# Side-chain replacements in a minibinder against a Dyella Hpt domain-containing protein

Target sequence: MVTSQHPSIASDSYAATGKPAMTIRLSGKDRHILVESISRDLESIDGALRRHDQSGLLECIHSLKGALFIVGEHSAANDCGMAEQGVQTGGLDKCERDIEYLKSSLRRLLQRYTENS

Starting binder, 76 residues: MPFSGELAKIKSPELKAFLKSILSNEIKLTEEEIEEAIEEEENTESEEEKEEIRKEIEYLIEYLEMLKEAYEDLSQ

Computed backbone of the complex, before any changes:
């Protein structure tokens, strides 16, 4: 008899690096807190762009990246990383496409959380 | 090292506290799963099934270590 008590061991147990993947399942309360946090971060991204505040933008994206990684939203966390790199290498003048892509990813994530609540 | 100070750079104390809270709960649940798996392995007679449970335990220990590293990185 084969018994597994952790449902993700067979399907997505390990990330590409050979380490276990973050697979934390969020409670409804924690999901709500995350939804509010991501919504505020979308506003903060727009605000930083309007102020031409590159360091503020990078701080916001970095905080998002860390949070999304911990909660197991690895695709969105990767999109944060790509946007962060785009801002660092090209500055605010050349980051619009990367930021728009990230914002689209975050909006889709928020929609999923809202539909599943 | 997946965390190497990345999480320490998060500035919001409120966000850090939230992330540490969900990590703490997952650490507790994972520790309980390890205890249950050890007991299951001891109560299983088939050597083939025991080996599958040992692999589960090894995964859970690695997962637990990753959770603790994230918690520590958030704590500086």
């Amino acid at each position: 008899m084969v018994t597994s008590q952790h449902p993700s061991i067979a399907s997505d147990s390990y990330a590409a690096t050979g380490k276990p993947a973050m697979t934390i399942r969020l409670s409804g309360k924690d999901r709500h807190i995350l939804v509010e946090s991501i919504s505020r971060d979308l506003e903060s991204i727009d605000g930083a762009l309007r102020r031409h505040d590159q360091s503020g933008l990078l701080e916001c994206i970095h905080s998002l990246k860390g949070a999304l990684f911990i909660v197991g939203e690895h695709s969105a966390a990767n999109d944060c990383g790509m946007a962060e790199q785009g801002v660092q290498t090209g500055g605010l003048d050349k980051c619009e496409r990367d930021i728009e892509y990230l914002k689209s990813s975050l909006r889709r994530l928020l929609q999923r959380y809202t539909e599943n609540s | 090292m997946p965390f190497s100070g990345e999480l320490a750079k998060i500035k919001s104390p409120e966000l850090k506290a939230f992330l540490k809270s969900i990590l703490s709960n997952e650490i507790k649940l994972t520790e309980e799963e390890i205890e249950e798996a050890i007991e299951e392995e001891e109560n299983t007679e088939s050597e083939e099934e025991k080996e599958e449970i040992r692999k589960e335990i090894e995964y859970l220990i690695e997962y637990l270590e990753m959770l603790k590293e994230a918690y520590e990185d958030l704590s500086q």

The site on this Hpt domain-containing protein from Dyella combined a loop, Pro20 to Leu26, with neighboring helices bearing Ile9, Asp30, His62, Ala67 and Ile70. The binder met it with an N-terminal loop and two helices. All structures and binding effects here were computed and may be mistaken.

Each step modified the best design so far, called the parent sequence. Residues belong to the binder unless marked as the target's.

## Step 1

Versus the parent sequence, the Phe3Arg, Phe18Leu, Glu52Asp, Tyr59Gly variant was predicted to be the weaker binder. Loop residue Phe3 had rested on target Met22 and Phe69, and Tyr59 in helix 2 on target Ile9, Ser13, Tyr14 and Pro20. Neither replacement held a steady contact, and the pose shifted. Losing that aromatic packing probably hurt.

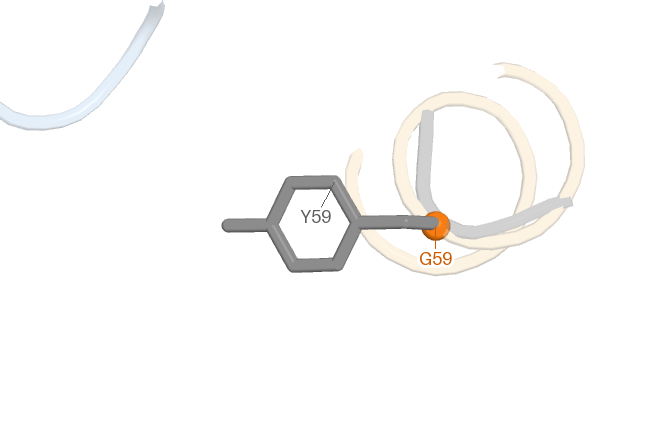
Tyr59Gly, with the old binder laid onto the new pose, the old side chain gray and the new residue orange; no target residue (blue in close-ups) is near enough to draw. In every panel, a dashed line is a polar contact in that particular model; a bond that most other predictions lack is treated as absent in the text.

## Step 2

Consider Leu23Asn with Glu49Gln. Predicted affinity fell sharply, and no reliable pose emerged. Position 49 had made no steady contact, whereas Leu23 in helix 1 had lain against target Ile24 and Ile70. A polar amide likely suited those greasy neighbors poorly.

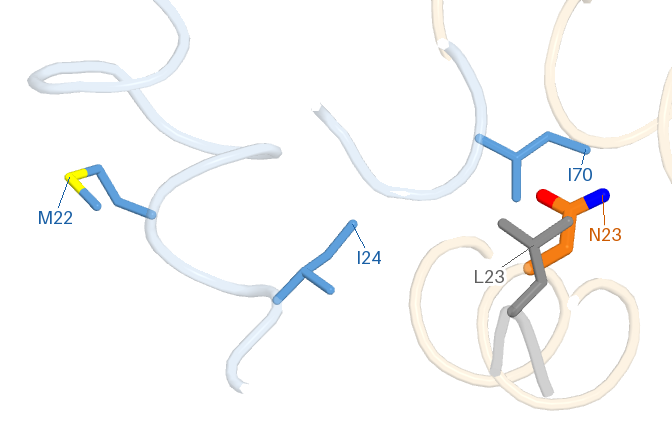
Leu23Asn with target Met22, Ile24 and Ile70.

## Step 3

The takeaway for Phe18Val and Leu19Gln: modelled binding deteriorated badly, leaving the binder's placement uncertain. Phe18 had covered target Asp30 and Ile33, and Leu19 target Ala67 and Ile70. Shrinking one and making the other polar plausibly eroded helix 1's hydrophobic face.

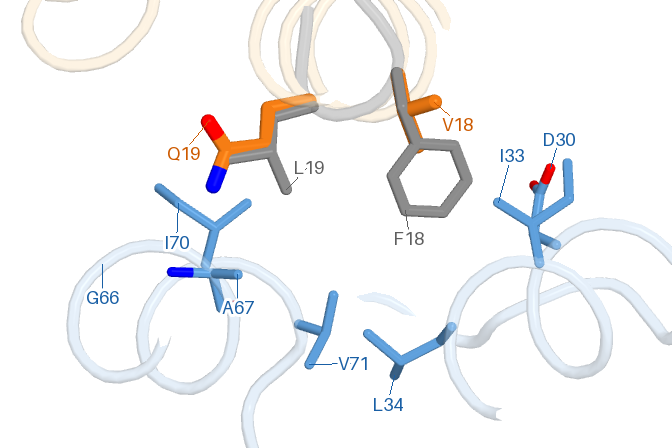
Phe18Val and Leu19Gln, overlaid on the parent's pose, near target Asp30, Ile33, Ala67 and Ile70.

## Step 4

When the binder took on Lys11Met and Glu40Lys, its predicted engagement was roughly preserved. Loop residue 11 traded a salt bridge with target Glu59 for packing on target Ser63 and Gly66, suggesting the bridge was dispensable. Position 40 was peripheral. The parent sequence stayed.

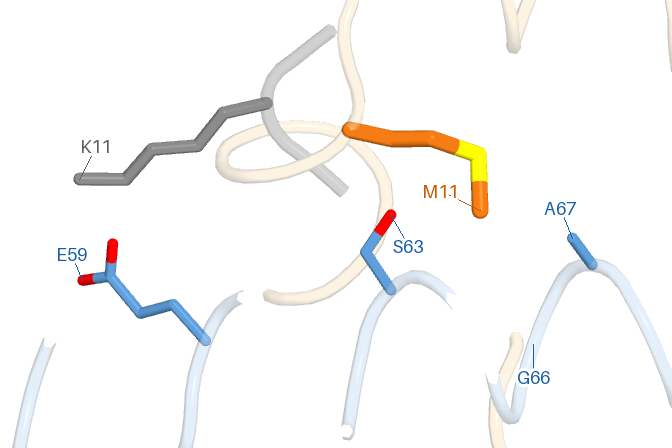
Lys11Met with target Glu59, Ser63, Gly66 and Ala67.

## Step 5

Computed binding with Phe3Trp, Leu23Lys, Glu36Val and Glu40Pro worsened greatly, with no dependable pose. Lysine put a charge where leucine had met the target's isoleucines, and proline could have disrupted helix 1. Either might explain the loss.

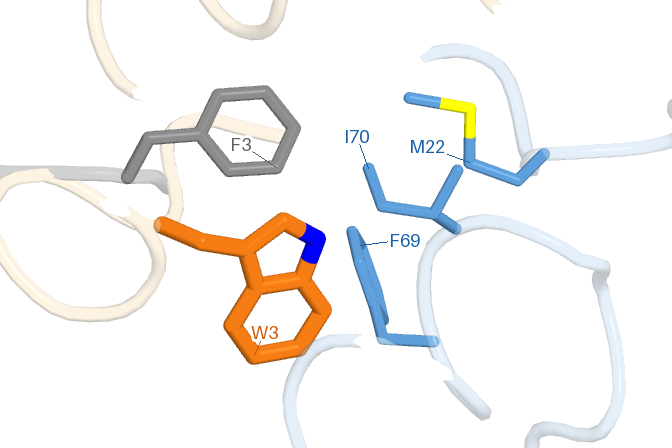
Phe3Trp, overlaid on the parent's pose, with target Met22, Phe69 and Ile70.

## Step 6

Versus the parent sequence, the Leu7Phe, Ile22Phe, Met66Val variant was predicted to be much weaker. Phe7 kept leucine's partners, target Gly66 and Ile70, but the pose moved. Residue 22 left target Asp30 for Ile70 and Val71, while residue 66 left target Pro20 and Met22 for Phe69. The added rings may have pushed the binder out of register.

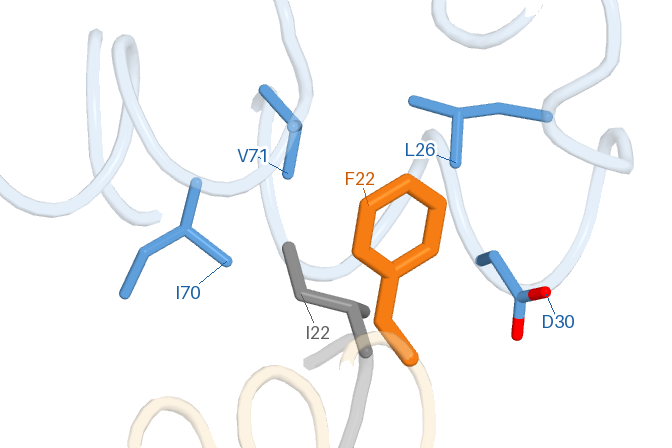
Ile22Phe with target Leu26, Asp30, Ile70 and Val71.

## Step 7

Consider Leu7Phe, Phe18Tyr, Glu49Leu and Met66Val. Expected affinity dropped steeply. Tyr18 kept its packing and added a hydrogen bond to the target's Asp30 backbone, and Val66 still reached the target loop, so the new contacts explained little. The pair shared with step 6, Leu7Phe and Met66Val, was suspect.

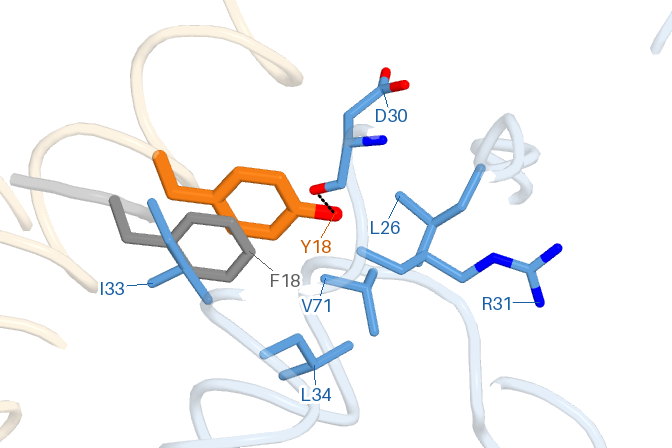
Phe18Tyr with target Asp30, Ile33, Leu34 and their neighbors.

## Step 8

The takeaway for Leu15Arg, Glu26Met and Glu36Asp: predicted binding deteriorated severely, and no convincing complex formed. In helix 1, Leu15 had sat against target Ser63 and Ala67, perhaps too snugly for a long, charged arginine. Glu26's contact with target Ile24 was also at stake.

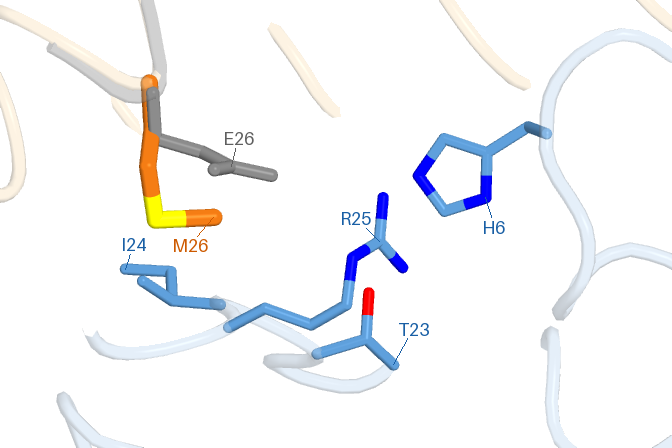
Glu26Met, overlaid on the parent's pose, with target His6, Thr23, Ile24 and Arg25.

## Step 9

With Phe3Tyr, Glu6Gln and Glu40Asp, modelled engagement was impaired. Gln6 retained the backbone hydrogen bond to target His62. Tyr3 held target Phe69 but lost target Met22, possibly because the hydroxyl fitted this nonpolar patch poorly.

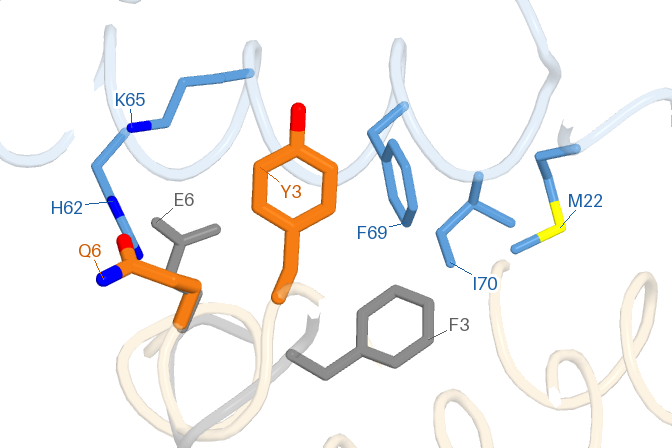
Glu6Gln and Phe3Tyr with target Met22, His62, Phe69 and Ile70.

## Step 10

Predicted binding with Phe3Leu, Leu19Trp, Glu49Asp and Leu67Ile worsened markedly, and the pose was unresolved. Tryptophan may have been too large for Leu19's place against target Ala67 and Ile70. The other replacements also altered residues that had touched target Met22, so blame could not be assigned.

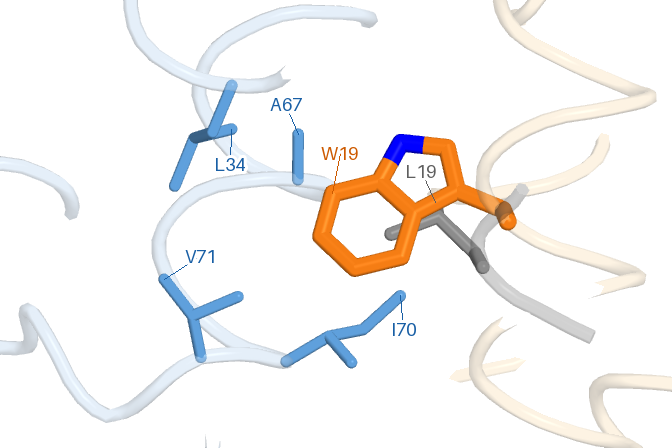
Leu19Trp with target Leu34, Ala67, Ile70 and Val71.

## Step 11

Versus the parent sequence, the Ile10Tyr, Leu15His, Phe18Trp variant was predicted to be the stronger binder, and all three were carried forward. Trp18 kept target Asp30 and Ile33, added Leu34, and hydrogen-bonded to Asp30. An indole offers both a broad face and an NH donor, which likely suited this mixed patch. Residue 10 moved from target Ser63 to Glu59 and His62, while His15 only grazed the target. No replacement was tested alone.

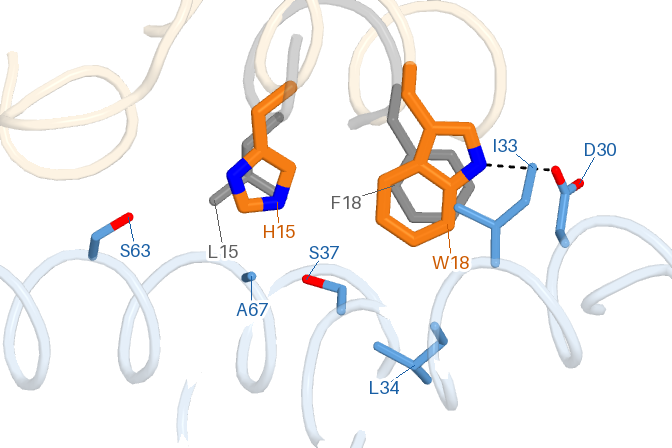
Phe18Trp and Leu15His with target Asp30, Ile33, Leu34, Ser37, Ser63 and Ala67.

## Step 12

Consider Glu26Phe, Glu40Ala, Leu60Met and Glu62Arg. Computed affinity was greatly lowered, with no trustworthy pose. In the new parent sequence, Glu26 had formed a salt bridge and a hydrogen bond with target Arg25, which a phenyl ring cannot supply. Glu62's hydrogen bond to target Tyr14 was also at risk.

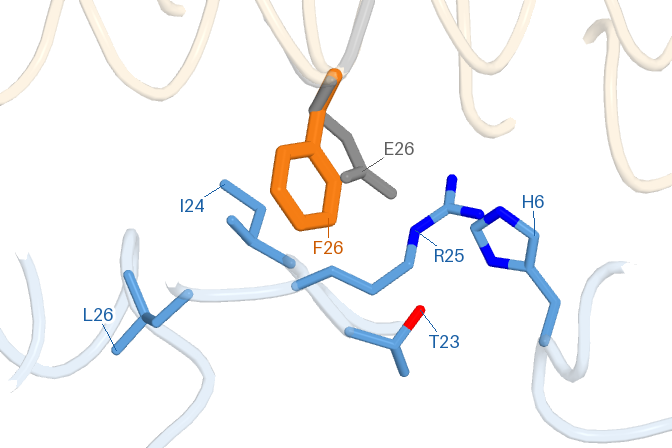
Glu26Phe, overlaid on the parent's pose, with target His6, Ile24, Arg25 and Leu26.

## Step 13

The takeaway for Glu62Ala and Met66Leu: predicted binding improved, and both helix 2 replacements were kept. Ala62 gave up the bond to target Tyr14 but stayed on target Pro20. Leu66 matched methionine's contacts with target Pro20, Ala21 and Met22. Removing a charge and using a less flexible side chain may have suited this nonpolar loop, though the contacts alone did not explain the gain.

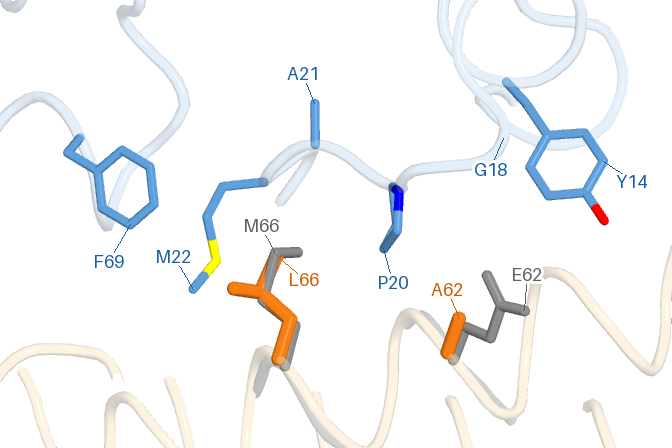
Met66Leu and Glu62Ala with target Tyr14, Pro20, Ala21 and Met22.

## Step 14

When the binder took on Leu23Ile, Glu26Gln, Glu33Ser and Glu56Gln, expected engagement was heavily impaired and its position became unclear. Three acidic residues were neutralized, including Glu26 and Glu33, which had hydrogen-bonded to target His6. Isoleucine's branching may also have fitted poorly where Leu23 had met target Met22 and Ile70.

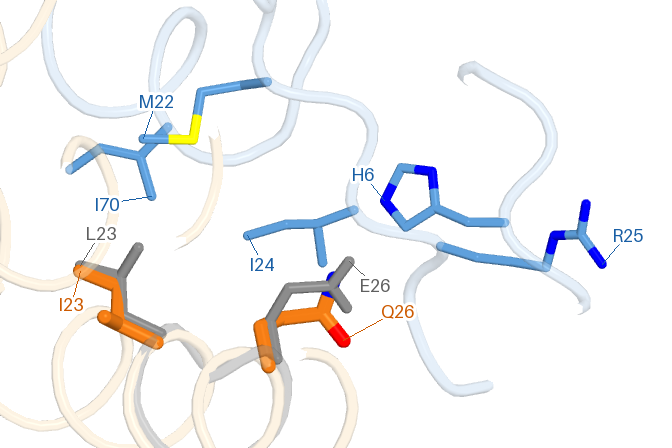
Glu26Gln and Leu23Ile, overlaid on the parent's pose, with target His6, Met22, Ile24, Arg25 and Ile70.

## Step 15

Modelled binding with Tyr10Asn and Leu60Arg worsened. Asn10 gained a backbone hydrogen bond to target Ser63 but lost tyrosine's packing on target His62, and Arg60 abandoned leucine's contact with target Ile9. The lost packing probably outweighed the new bond.

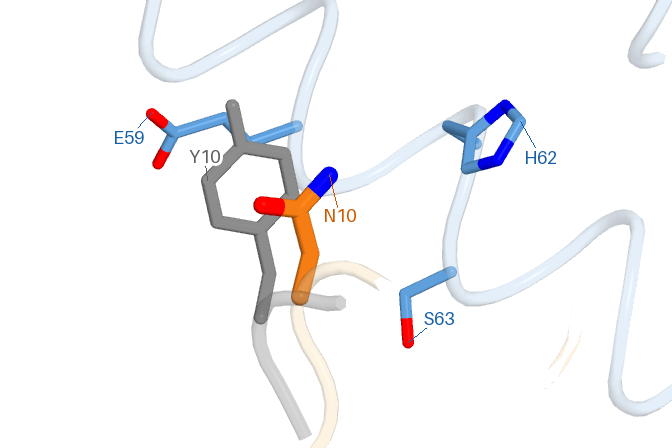
Tyr10Asn with target Glu59, His62 and Ser63.

## Step 16

Versus the parent sequence, the Met1Ser, Pro2Ile, Glu31Lys, Glu33Asp variant was predicted to bind more strongly, and all four were retained. Only position 33, in helix 1, touched the target steadily. The shorter aspartate exchanged a hydrogen bond to the target's His6 backbone for a salt bridge with target Arg25. That was a plausible cause, though the others could have acted indirectly.

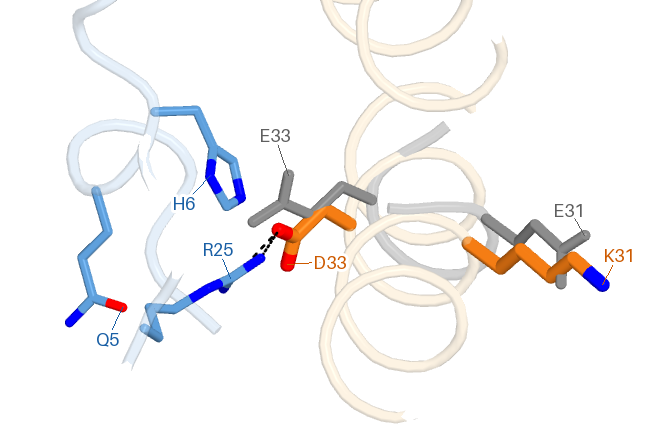
Glu33Asp and Glu31Lys with target Gln5, His6 and Arg25.

## Step 17

Consider Glu6Ala, Leu23Phe, Leu29Ala and Glu40Gln. Predicted affinity plunged, and no pose was credible. The alanines removed side chains that had engaged target His62 and Arg25, while phenylalanine may have crowded target Ile24 and Ile70.

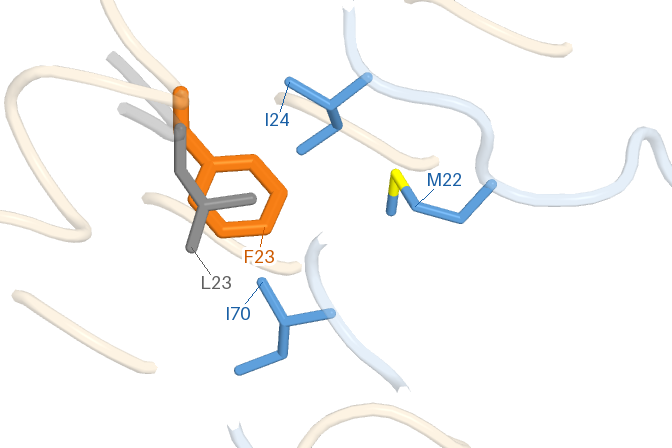
Leu23Phe with target Met22, Ile24 and Ile70.

## Step 18

The takeaway for Phe3Thr, Lys9Thr and Glu56Val: computed binding deteriorated substantially. The threonines lost contact with target Phe69 and His62, respectively, and Glu6 lost a hydrogen bond to that histidine. Residue 56 moved from target His6 to Thr3. A loosened N-terminal loop seemed the likeliest explanation.

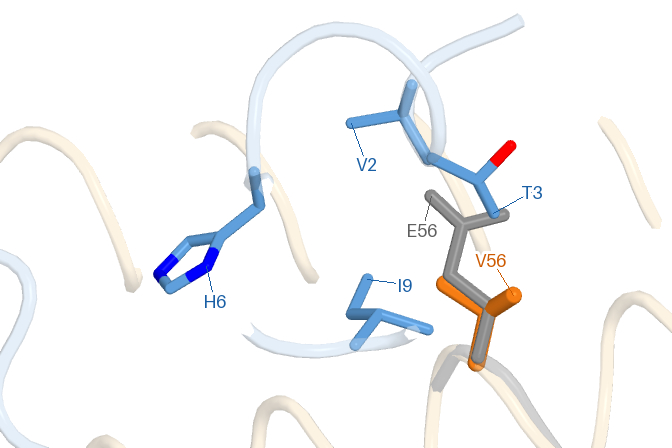
Glu56Val with target Val2, Thr3, His6 and Ile9.

## What the predictions favored

The best design came from step 16 and included the replacements from steps 11 and 13. It was predicted to bind far better than the start, with a confidently modelled interface.

Final binder: SIFSGELAKYKSPEHKAWLKSILSNEIKLTKEDIEEAIEEEENTESEEEKEEIRKEIEYLIAYLELLKEAYEDLSQ

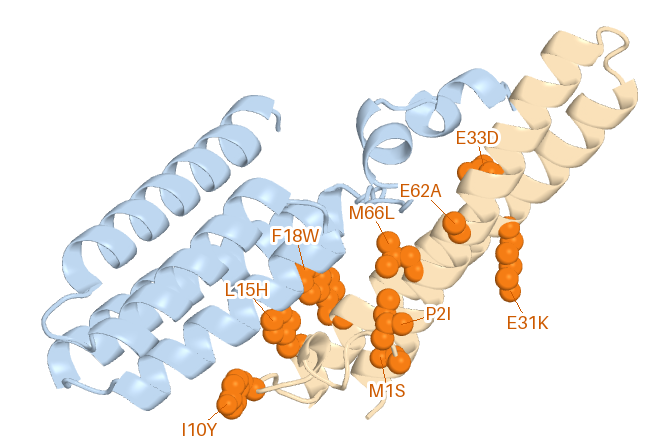
The final complex, target pale blue and binder pale orange, with side chains that differ from the start as orange spheres.

Replacements always came in groups, so these preferences are inferences. The predictions favored a hydrophobic center, with Leu7, Leu19 and Leu23 around target Ile70, Ile22 on target Ile24 and Leu26, and Leu66 and Leu67 along the target loop. Leucine looked especially important at 23, where polar, charged, isomeric and aromatic alternatives all appeared in much weaker predicted binders.

Around that center, the models favored aromatics: Phe3 on target Phe69, Tyr10 on target His62, Trp18 over target Asp30 to Leu34, and Tyr59 on target Ile9 and Pro20. At the edges, they favored acidic Glu26 and Asp33 beside target Arg25, Glu6 beside target His62, and a small Ala62 against target Pro20.

The predictions argued against charges, amides or larger rings in the leucine-rich center, against stripping the flanking aromatics, and against neutralizing the acids near target Arg25.